# Reading a Nanobody Interface, One Candidate at a Time

The target is a type II toxin-antitoxin system RelE/ParE family toxin from Cyanophyceae, and the binder is a nanobody; each chain is numbered sequentially as shown.

Target sequence: MTHRILITPLANQDIDAHVNYLRVYNEKAAFRLFDAIRLTLTQIAKIPKIGVSYPLQNSRLAGLRKWPVKDFSNYIIFYLEKPEQIEVVRILHGARDVRFVLENDSSLD
Starting nanobody sequence: EVQLVESGGGLVQAGESLRLSCAASGSLGSIYYMGWYRQPPGKQREGVAAIFSGGSTEYAESVKGRFAISKANAKNTVYLQMNSLRPEDTAVYYCKVYGLLGDYWGQGTQVTVSS

Everything said here about structure and binding is computed, and none of it has been measured at the bench.

## 1. G99S and L100I

What if two neighbors in the binder's CDR3 change together, G99S and L100I? This candidate is a better predicted binder than the start and becomes the baseline. The binder's L100 packs on the target's I7, I15, F34, I37, R38 and L41; I100 keeps all but L41. S99 gains a backbone hydrogen bond to the target's R38, while the binder's G54 loses one to N20. Isoleucine is as greasy as leucine, which probably helps it stay in this pocket, but the pair cannot be credited separately.

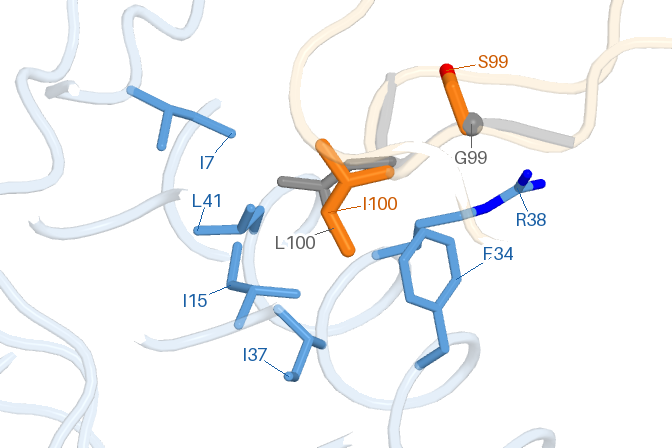
Close-up of L100I and G99S, with old side chains gray, new ones orange, and the target's I7, I15, F34, I37, R38 and L41 blue. Only one of the repeated predictions is pictured each time, with dashes for its possible hydrogen bonds; the text follows the consensus of the predictions, so the two can differ.

## 2. S30N and S99Y

Can CDR1 take S30N while CDR3 takes S99Y? Computed binding goes down sharply, and the baseline stands. In the baseline, the binder's S30 hydrogen-bonds to the target's N12 and D16 and packs on I15 and F34, while S99 offers its backbone to R38. With both mutations, the model finds no placement it trusts. Both new side chains are larger than serine, so crowding is a plausible cause.

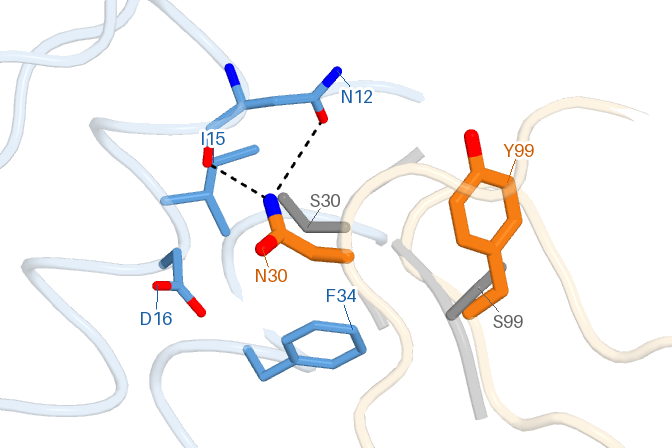
Close-up of S30N and S99Y, with the target's N12, I15, D16 and F34.

## 3. Y32M, E58R and I100K

What follows from one mutation in each loop: Y32M in CDR1, E58R in CDR2 and I100K in CDR3? The candidate is a far poorer predicted binder, so nothing carries forward. The binder's Y32 had packed on the target's V19, F31 and F34 and bonded to F31's backbone; E58 sat near the like-charged E27; I100 filled its greasy pocket. No dependable pose remains. A charged lysine probably suits that pocket badly, though the three mutations are not separated.

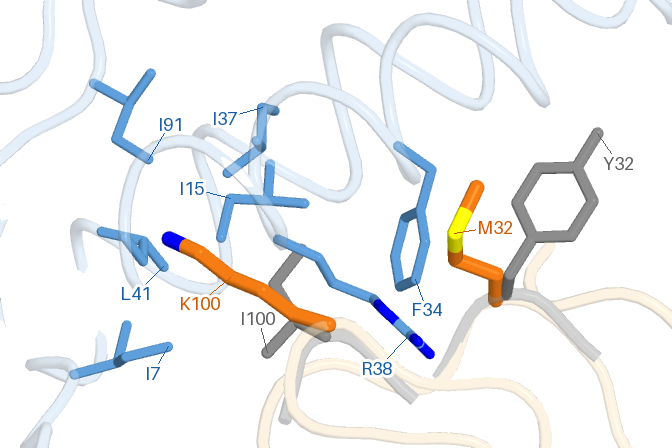
Close-up of I100K and Y32M laid onto the earlier design's pose, with the target's I7, I15, F34, I37, R38, L41 and I91.

## 4. G29P, Y98K and G102R

How does the binder respond to G29P in CDR1 with Y98K and G102R in CDR3? Computed binding goes up, and all three mutations enter the baseline. The binder's Y98 packed on the target's F31, F34 and R38 and hydrogen-bonded to D35. K98 still packs on both phenylalanines and forms a salt bridge with D35, despite sitting near the like-charged R38. P29 and R102 make only slight contact. The new charge pairing may well help, but the trial does not isolate it.

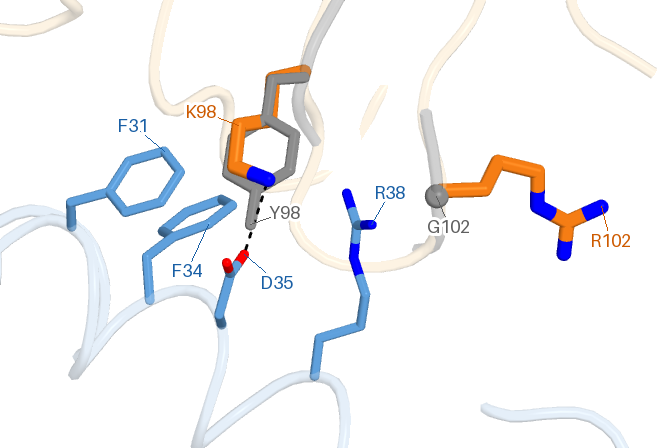
Close-up of Y98K and G102R, with the target's F31, F34, D35 and R38.

## 5. Y32F, F52I and D103N

Do three modest-looking mutations, Y32F, F52I and D103N, leave binding alone? They do not: this is a far poorer predicted binder, and the baseline holds. The pose survives, which makes the comparison useful. The binder's F32 still packs on the target's V19, F31 and F34 but loses A30 and the hydrogen bond to F31's backbone. I52 keeps R23 and adds F31. N103 keeps a hydrogen bond to R38 but, being uncharged, cannot keep D103's salt bridge. These losses may contribute, yet they look small beside so large a drop.

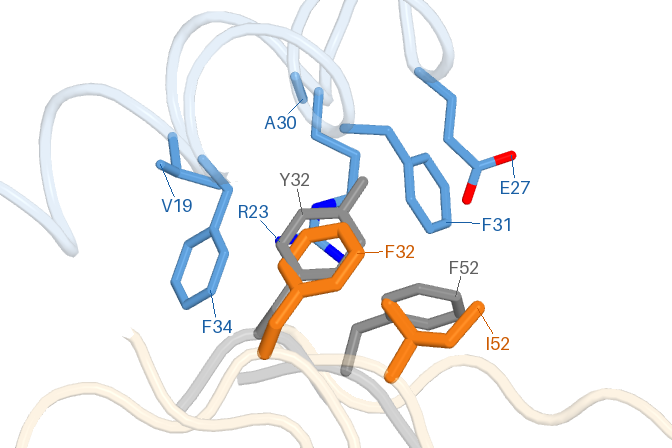
Close-up of Y32F and F52I, with the target's V19, R23, E27, A30, F31 and F34.

## 6. G54S and I100Y

Is there room for G54S in CDR2 and I100Y in CDR3? Computed binding goes down steeply, and both mutations are dropped. The binder's G54 only brushed the target's N20, whereas I100 packed on I15, F34 and I37 and gave a backbone hydrogen bond to R38. The modelled complex loses its reliable arrangement. Tyrosine is bulkier than isoleucine and carries a polar group, so it is the likelier problem, though that remains unproven.

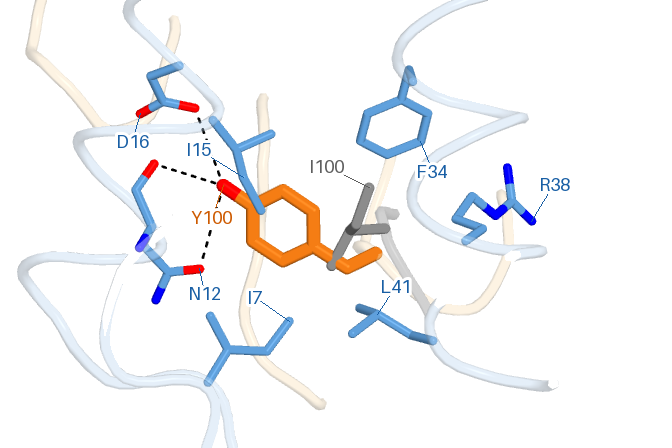
Close-up of I100Y, with the target's I7, N12, I15, D16, F34, R38 and L41.

## 7. P29G, S53N and R102G

What if P29G and R102G restore two glycines while CDR2 takes S53N? The result is a better predicted binder, and it becomes the baseline. The binder's S53 hydrogen-bonded to the target's N20; N53 bonds to D16 instead. G102 now gives R38 a backbone hydrogen bond, and I100 regains packing on I7 and R38, though its own backbone bond to R38 goes, as does F52's packing on R23. Asparagine probably suits this spot because it stays polar, but the gain belongs to the trio.

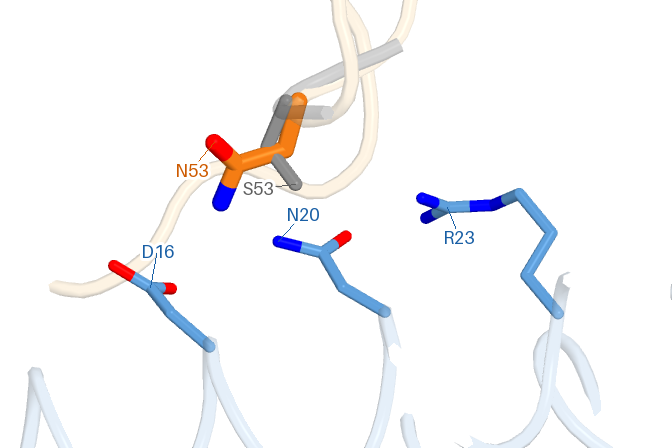
Close-up of S53N, with the target's D16, N20 and R23.

## 8. N53F and S99L

Would greasier side chains serve better, with N53F in CDR2 and S99L in CDR3? Computed binding goes down by a wide margin, leaving the baseline unchanged. The binder's N53 had its hydrogen bond to the target's D16, and S99 its backbone bond to R38. Neither can be counted on now, as the pose is no longer trustworthy. Phenylalanine's side chain cannot hydrogen-bond to D16 as asparagine's did, which may be part of the cost.

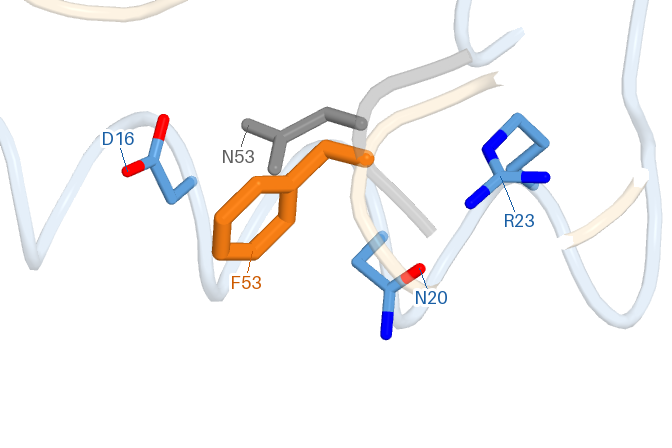
Close-up of N53F, with the target's D16, N20 and R23.

## 9. S30R, N53H and L101V

Could S30R, N53H and L101V, one in each loop, improve matters? This candidate is a much poorer predicted binder, and the baseline remains. The binder's S30 held the target's N12 and D16 and packed on I15, N53 bonded to D16, and L101 packed on I5. The prediction now gives no firm interface. Arginine is far larger than serine and may not fit where S30 sat, but any of the three could be to blame.

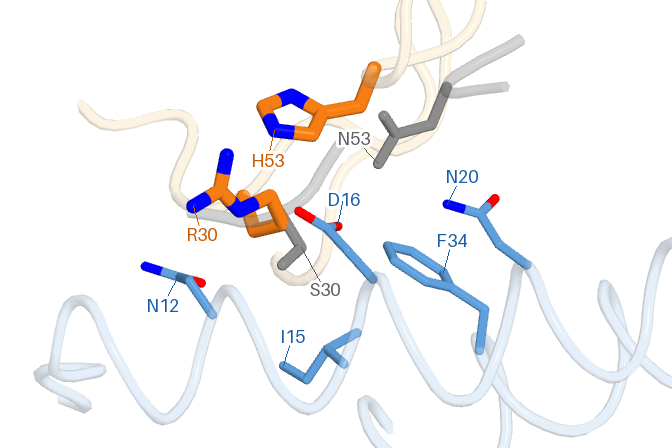
Close-up of S30R and N53H, with the target's N12, I15, D16, N20 and F34.

## 10. G54A and S99G

What do two small side chains do, G54A in CDR2 and S99G in CDR3? Computed binding goes up, and both mutations join the baseline. The binder's A54 barely meets the target's N20, and G99 keeps the backbone hydrogen bond to R38. Around them, F52 packs on R23 again, S56 hydrogen-bonds to it and E58 forms a salt bridge with it; N53's bond to D16 and G102's to R38 are lost. The new hold on R23 plausibly outweighs those losses.

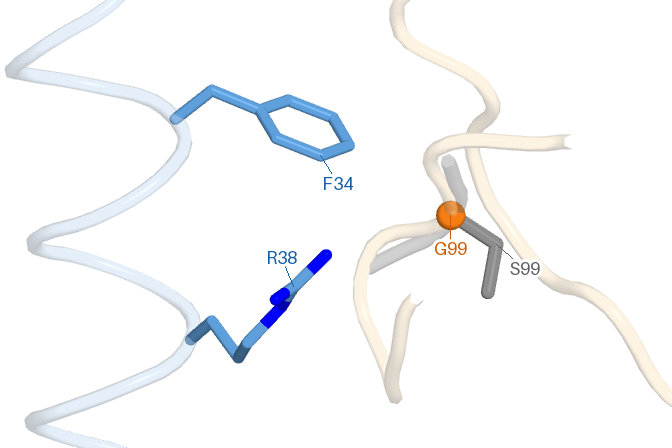
Close-up of S99G, with the target's F34 and R38.

## 11. Y32V and I100Q

Can the binder's CDR1 manage with Y32V while CDR3 carries I100Q? Computed binding goes down heavily, so the baseline is kept. Y32 packed on the target's V19, A30, F31 and F34 and bonded to F31's backbone; I100 packed on I7, I15, F34, I37 and R38. Neither set of contacts survives in a believable pose. Valine has neither tyrosine's ring nor its hydroxyl, a likely handicap here.

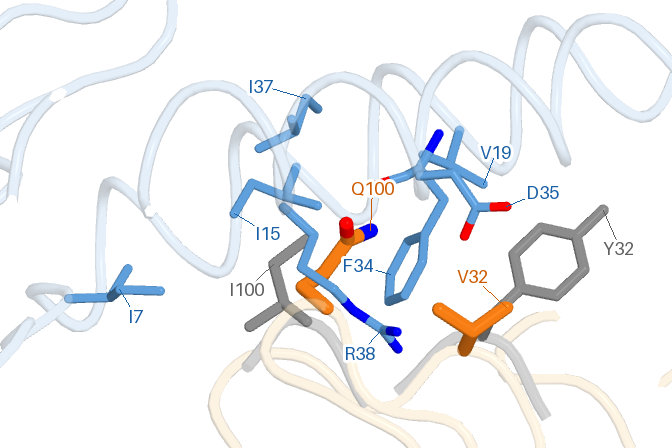
Close-up of Y32V and I100Q laid onto the earlier design's pose, with the target's I7, I15, V19, F34, D35, I37 and R38.

## 12. A54E, S56K and K98G

What if charge is rearranged, with A54E and S56K in CDR2 and K98G in CDR3? The candidate is a far poorer predicted binder and goes no further. The binder's K98 had its salt bridge with the target's D35 and packed on F31 and F34, while S56 hydrogen-bonded to R23. The model cannot place the changed loops with confidence. Glycine has no side chain to answer D35's charge, one probable loss among three mutations.

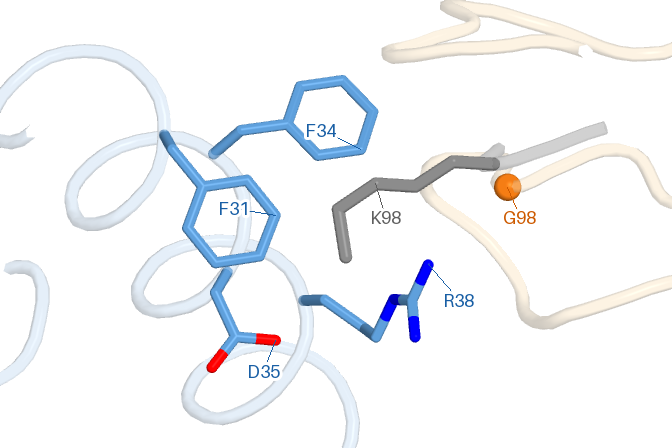
Close-up of K98G, with the target's F31, F34, D35 and R38.

## 13. Y32I and E58F

Will Y32I in CDR1 and E58F in CDR2 hold the complex together? Again computed binding goes down sharply, and the baseline stays put. The binder's Y32 supplied packing and a hydrogen bond around the target's F31; E58 paired with R23 while tolerating the nearby E27. No secure pose is left. Uncharged phenylalanine cannot replace the salt bridge to R23, which may explain part of the fall.

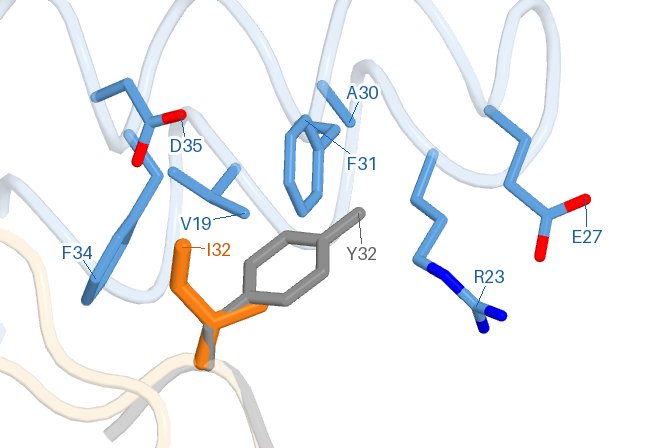
Close-up of Y32I laid onto the earlier design's pose, with the target's V19, R23, E27, A30, F31, F34 and D35.

## 14. A54S and I100L

How much can two conservative mutations matter, A54S and I100L? A great deal, it seems: this is a far poorer predicted binder, and the baseline is retained. The binder's L100 loses the target's I15 but gains L41 and a backbone hydrogen bond to R38. S54 lightly touches N20 and R23, and N53 regains D16. L101, however, no longer packs on I5 or I7. That lost greasy contact may hurt, but the contacts do not account for the size of the drop.

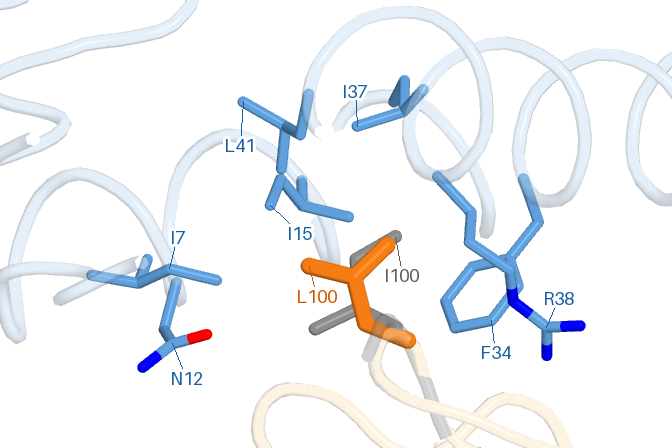
Close-up of I100L, with the target's I7, N12, I15, F34, I37, R38 and L41.

## 15. E58P, G99N and I100A

What becomes of the interface with E58P in CDR2 and G99N and I100A in CDR3? Computed binding goes down drastically, and none of the three is kept. At stake were the binder's E58 salt bridge with the target's R23, G99's backbone bond to R38 and I100's broad packing. The predicted arrangement is too uncertain to read. Alanine is much smaller than isoleucine and probably fills the pocket poorly.

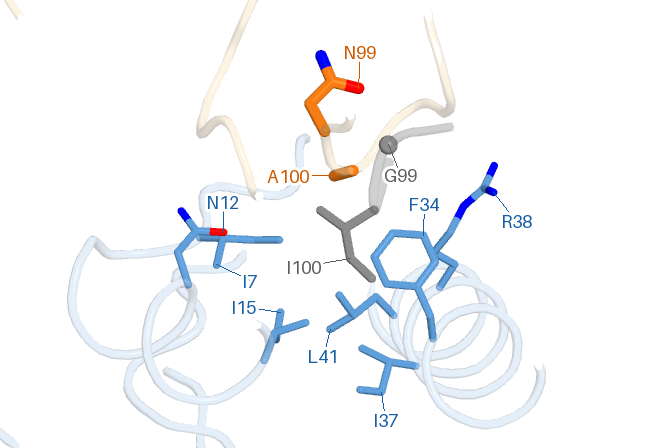
Close-up of I100A and G99N, with the target's I7, N12, I15, F34, I37, R38 and L41.

## 16. K98N, G99F and I100S

Can three consecutive CDR3 positions change at once, as K98N, G99F and I100S? The candidate is a vastly poorer predicted binder; the baseline survives. The stretch had joined the binder's K98 to the target's D35, G99's backbone to R38, and I100 to the greasy pocket. No convincing pose replaces it. Small, polar serine is a likely mismatch for that pocket, though the other two mutations may hurt as well.

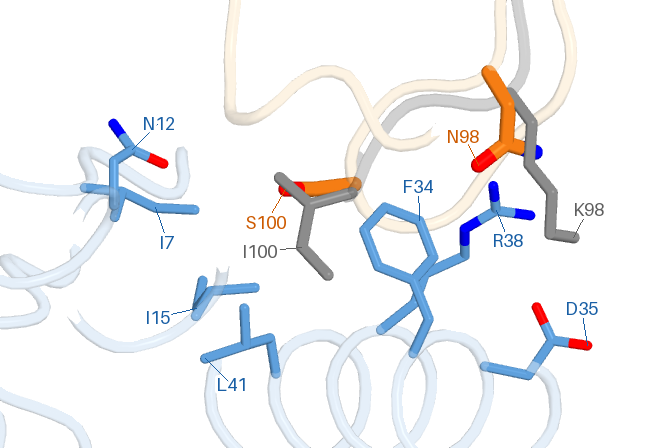
Close-up of I100S and K98N laid onto the earlier design's pose, with the target's I7, N12, I15, F34, D35, R38 and L41.

## 17. S30N, F52D and D103E

Do S30N, F52D and D103E keep enough of the binder's character? Computed binding goes down severely, and the baseline is untouched. The binder's S30 served the target's N12, D16 and I15, F52 packed on R23, and D103 paired with R38. The pose is no longer one to rely on. D103E preserves the charge, so charge loss there cannot be the reason; asparagine's greater size at position 30 is one possibility.

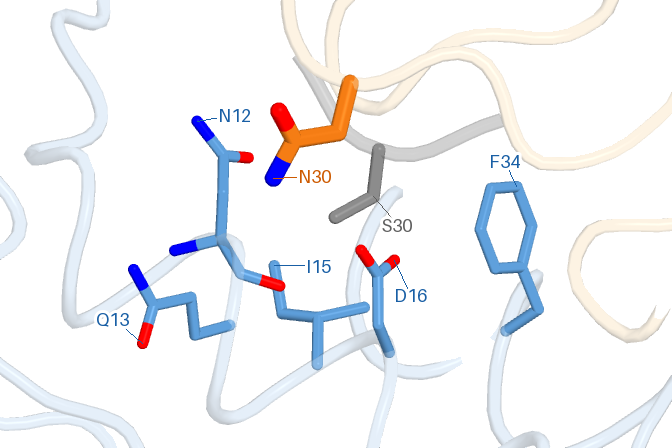
Close-up of S30N laid onto the earlier design's pose, with the target's N12, Q13, I15, D16 and F34.

## 18. S30Y, G99L and I100W

What if the binder gets bulkier at S30Y, G99L and I100W? It becomes a far poorer predicted binder, and the baseline stands. S30's bonds to the target's N12 and D16, G99's backbone bond to R38 and I100's pocket contacts all lose their dependable footing. Each new side chain is larger than the one it replaces, so overcrowding is a reasonable inference.

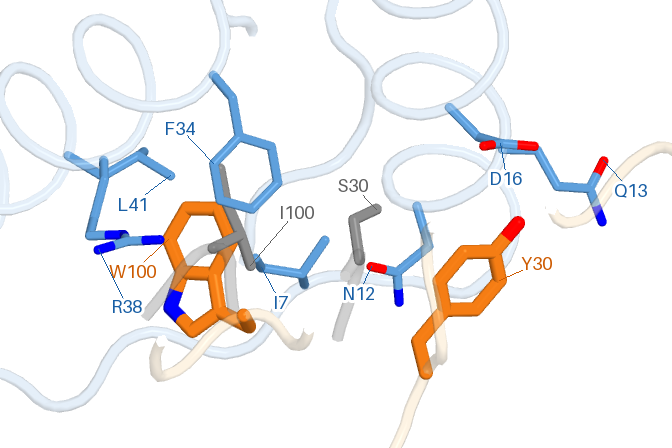
Close-up of I100W and S30Y, with the target's I7, N12, Q13, D16, F34, R38 and L41.

## 19. A54I and I100V

Can A54I add grease in CDR2 while I100V trims it in CDR3? Computed binding goes down by a large amount, so neither mutation is adopted. The pose holds: the binder's I54 packs on the target's N20, but N53 loses its hydrogen bond to that residue. V100 still packs on I15, F34 and I37, yet misses I7 and R38. Valine's smaller size plausibly explains the thinner packing, if not the whole fall.

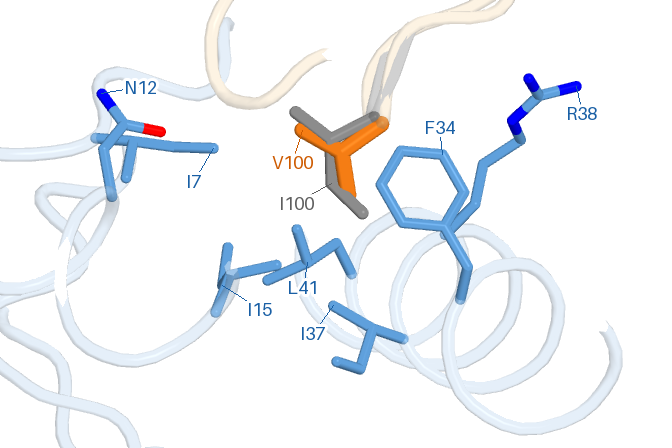
Close-up of I100V, with the target's I7, N12, I15, F34, I37, R38 and L41.

## Where the binder ends up

The baseline from the tenth candidate is the overall best, and a far better predicted binder than the start. It differs by S53N, G54A, Y98K and L100I.

Final nanobody sequence: EVQLVESGGGLVQAGESLRLSCAASGSLGSIYYMGWYRQPPGKQREGVAAIFNAGSTEYAESVKGRFAISKANAKNTVYLQMNSLRPEDTAVYYCKVKGILGDYWGQGTQVTVSS

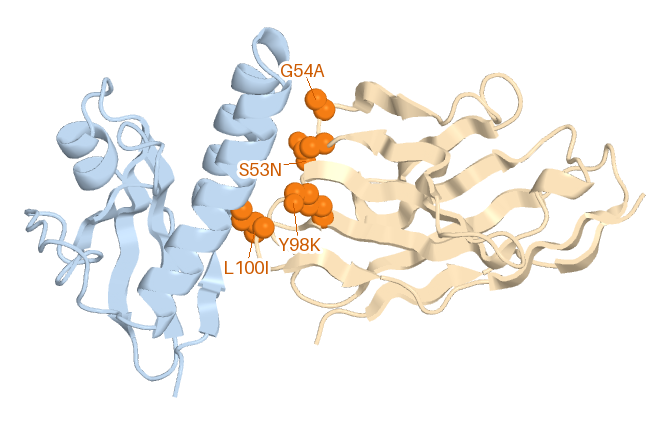
The whole final complex, with the target pale blue, the binder pale orange, and the side chains that differ from the start shown as orange spheres.

## What this target wants from a binder

The predictions favor a greasy CDR3 center framed by polar and charged contacts. At binder position 100, isoleucine serves best against the target's I7, I15, F34, I37 and R38; polar, smaller, bulkier and even leucine replacements all accompany large drops. Position 98 favors lysine, which can pair with D35 and still pack on F31 and F34. Position 99 favors glycine or serine over anything larger.

In CDR1, keep S30 small and polar beside N12 and D16, and keep Y32, whose ring and hydroxyl both meet the F31 region. In CDR2, N53 suits the polar surface near D16 and N20, A54 should stay small, and F52, S56 and E58 together hold R23. D103 is best kept for its salt bridge with R38, and L101 for its packing on I5 and I7.

Avoid bulk at 30 and 99, and polarity at 100. Hold these lessons with some doubt: every candidate combined mutations, so no single position is proven on its own.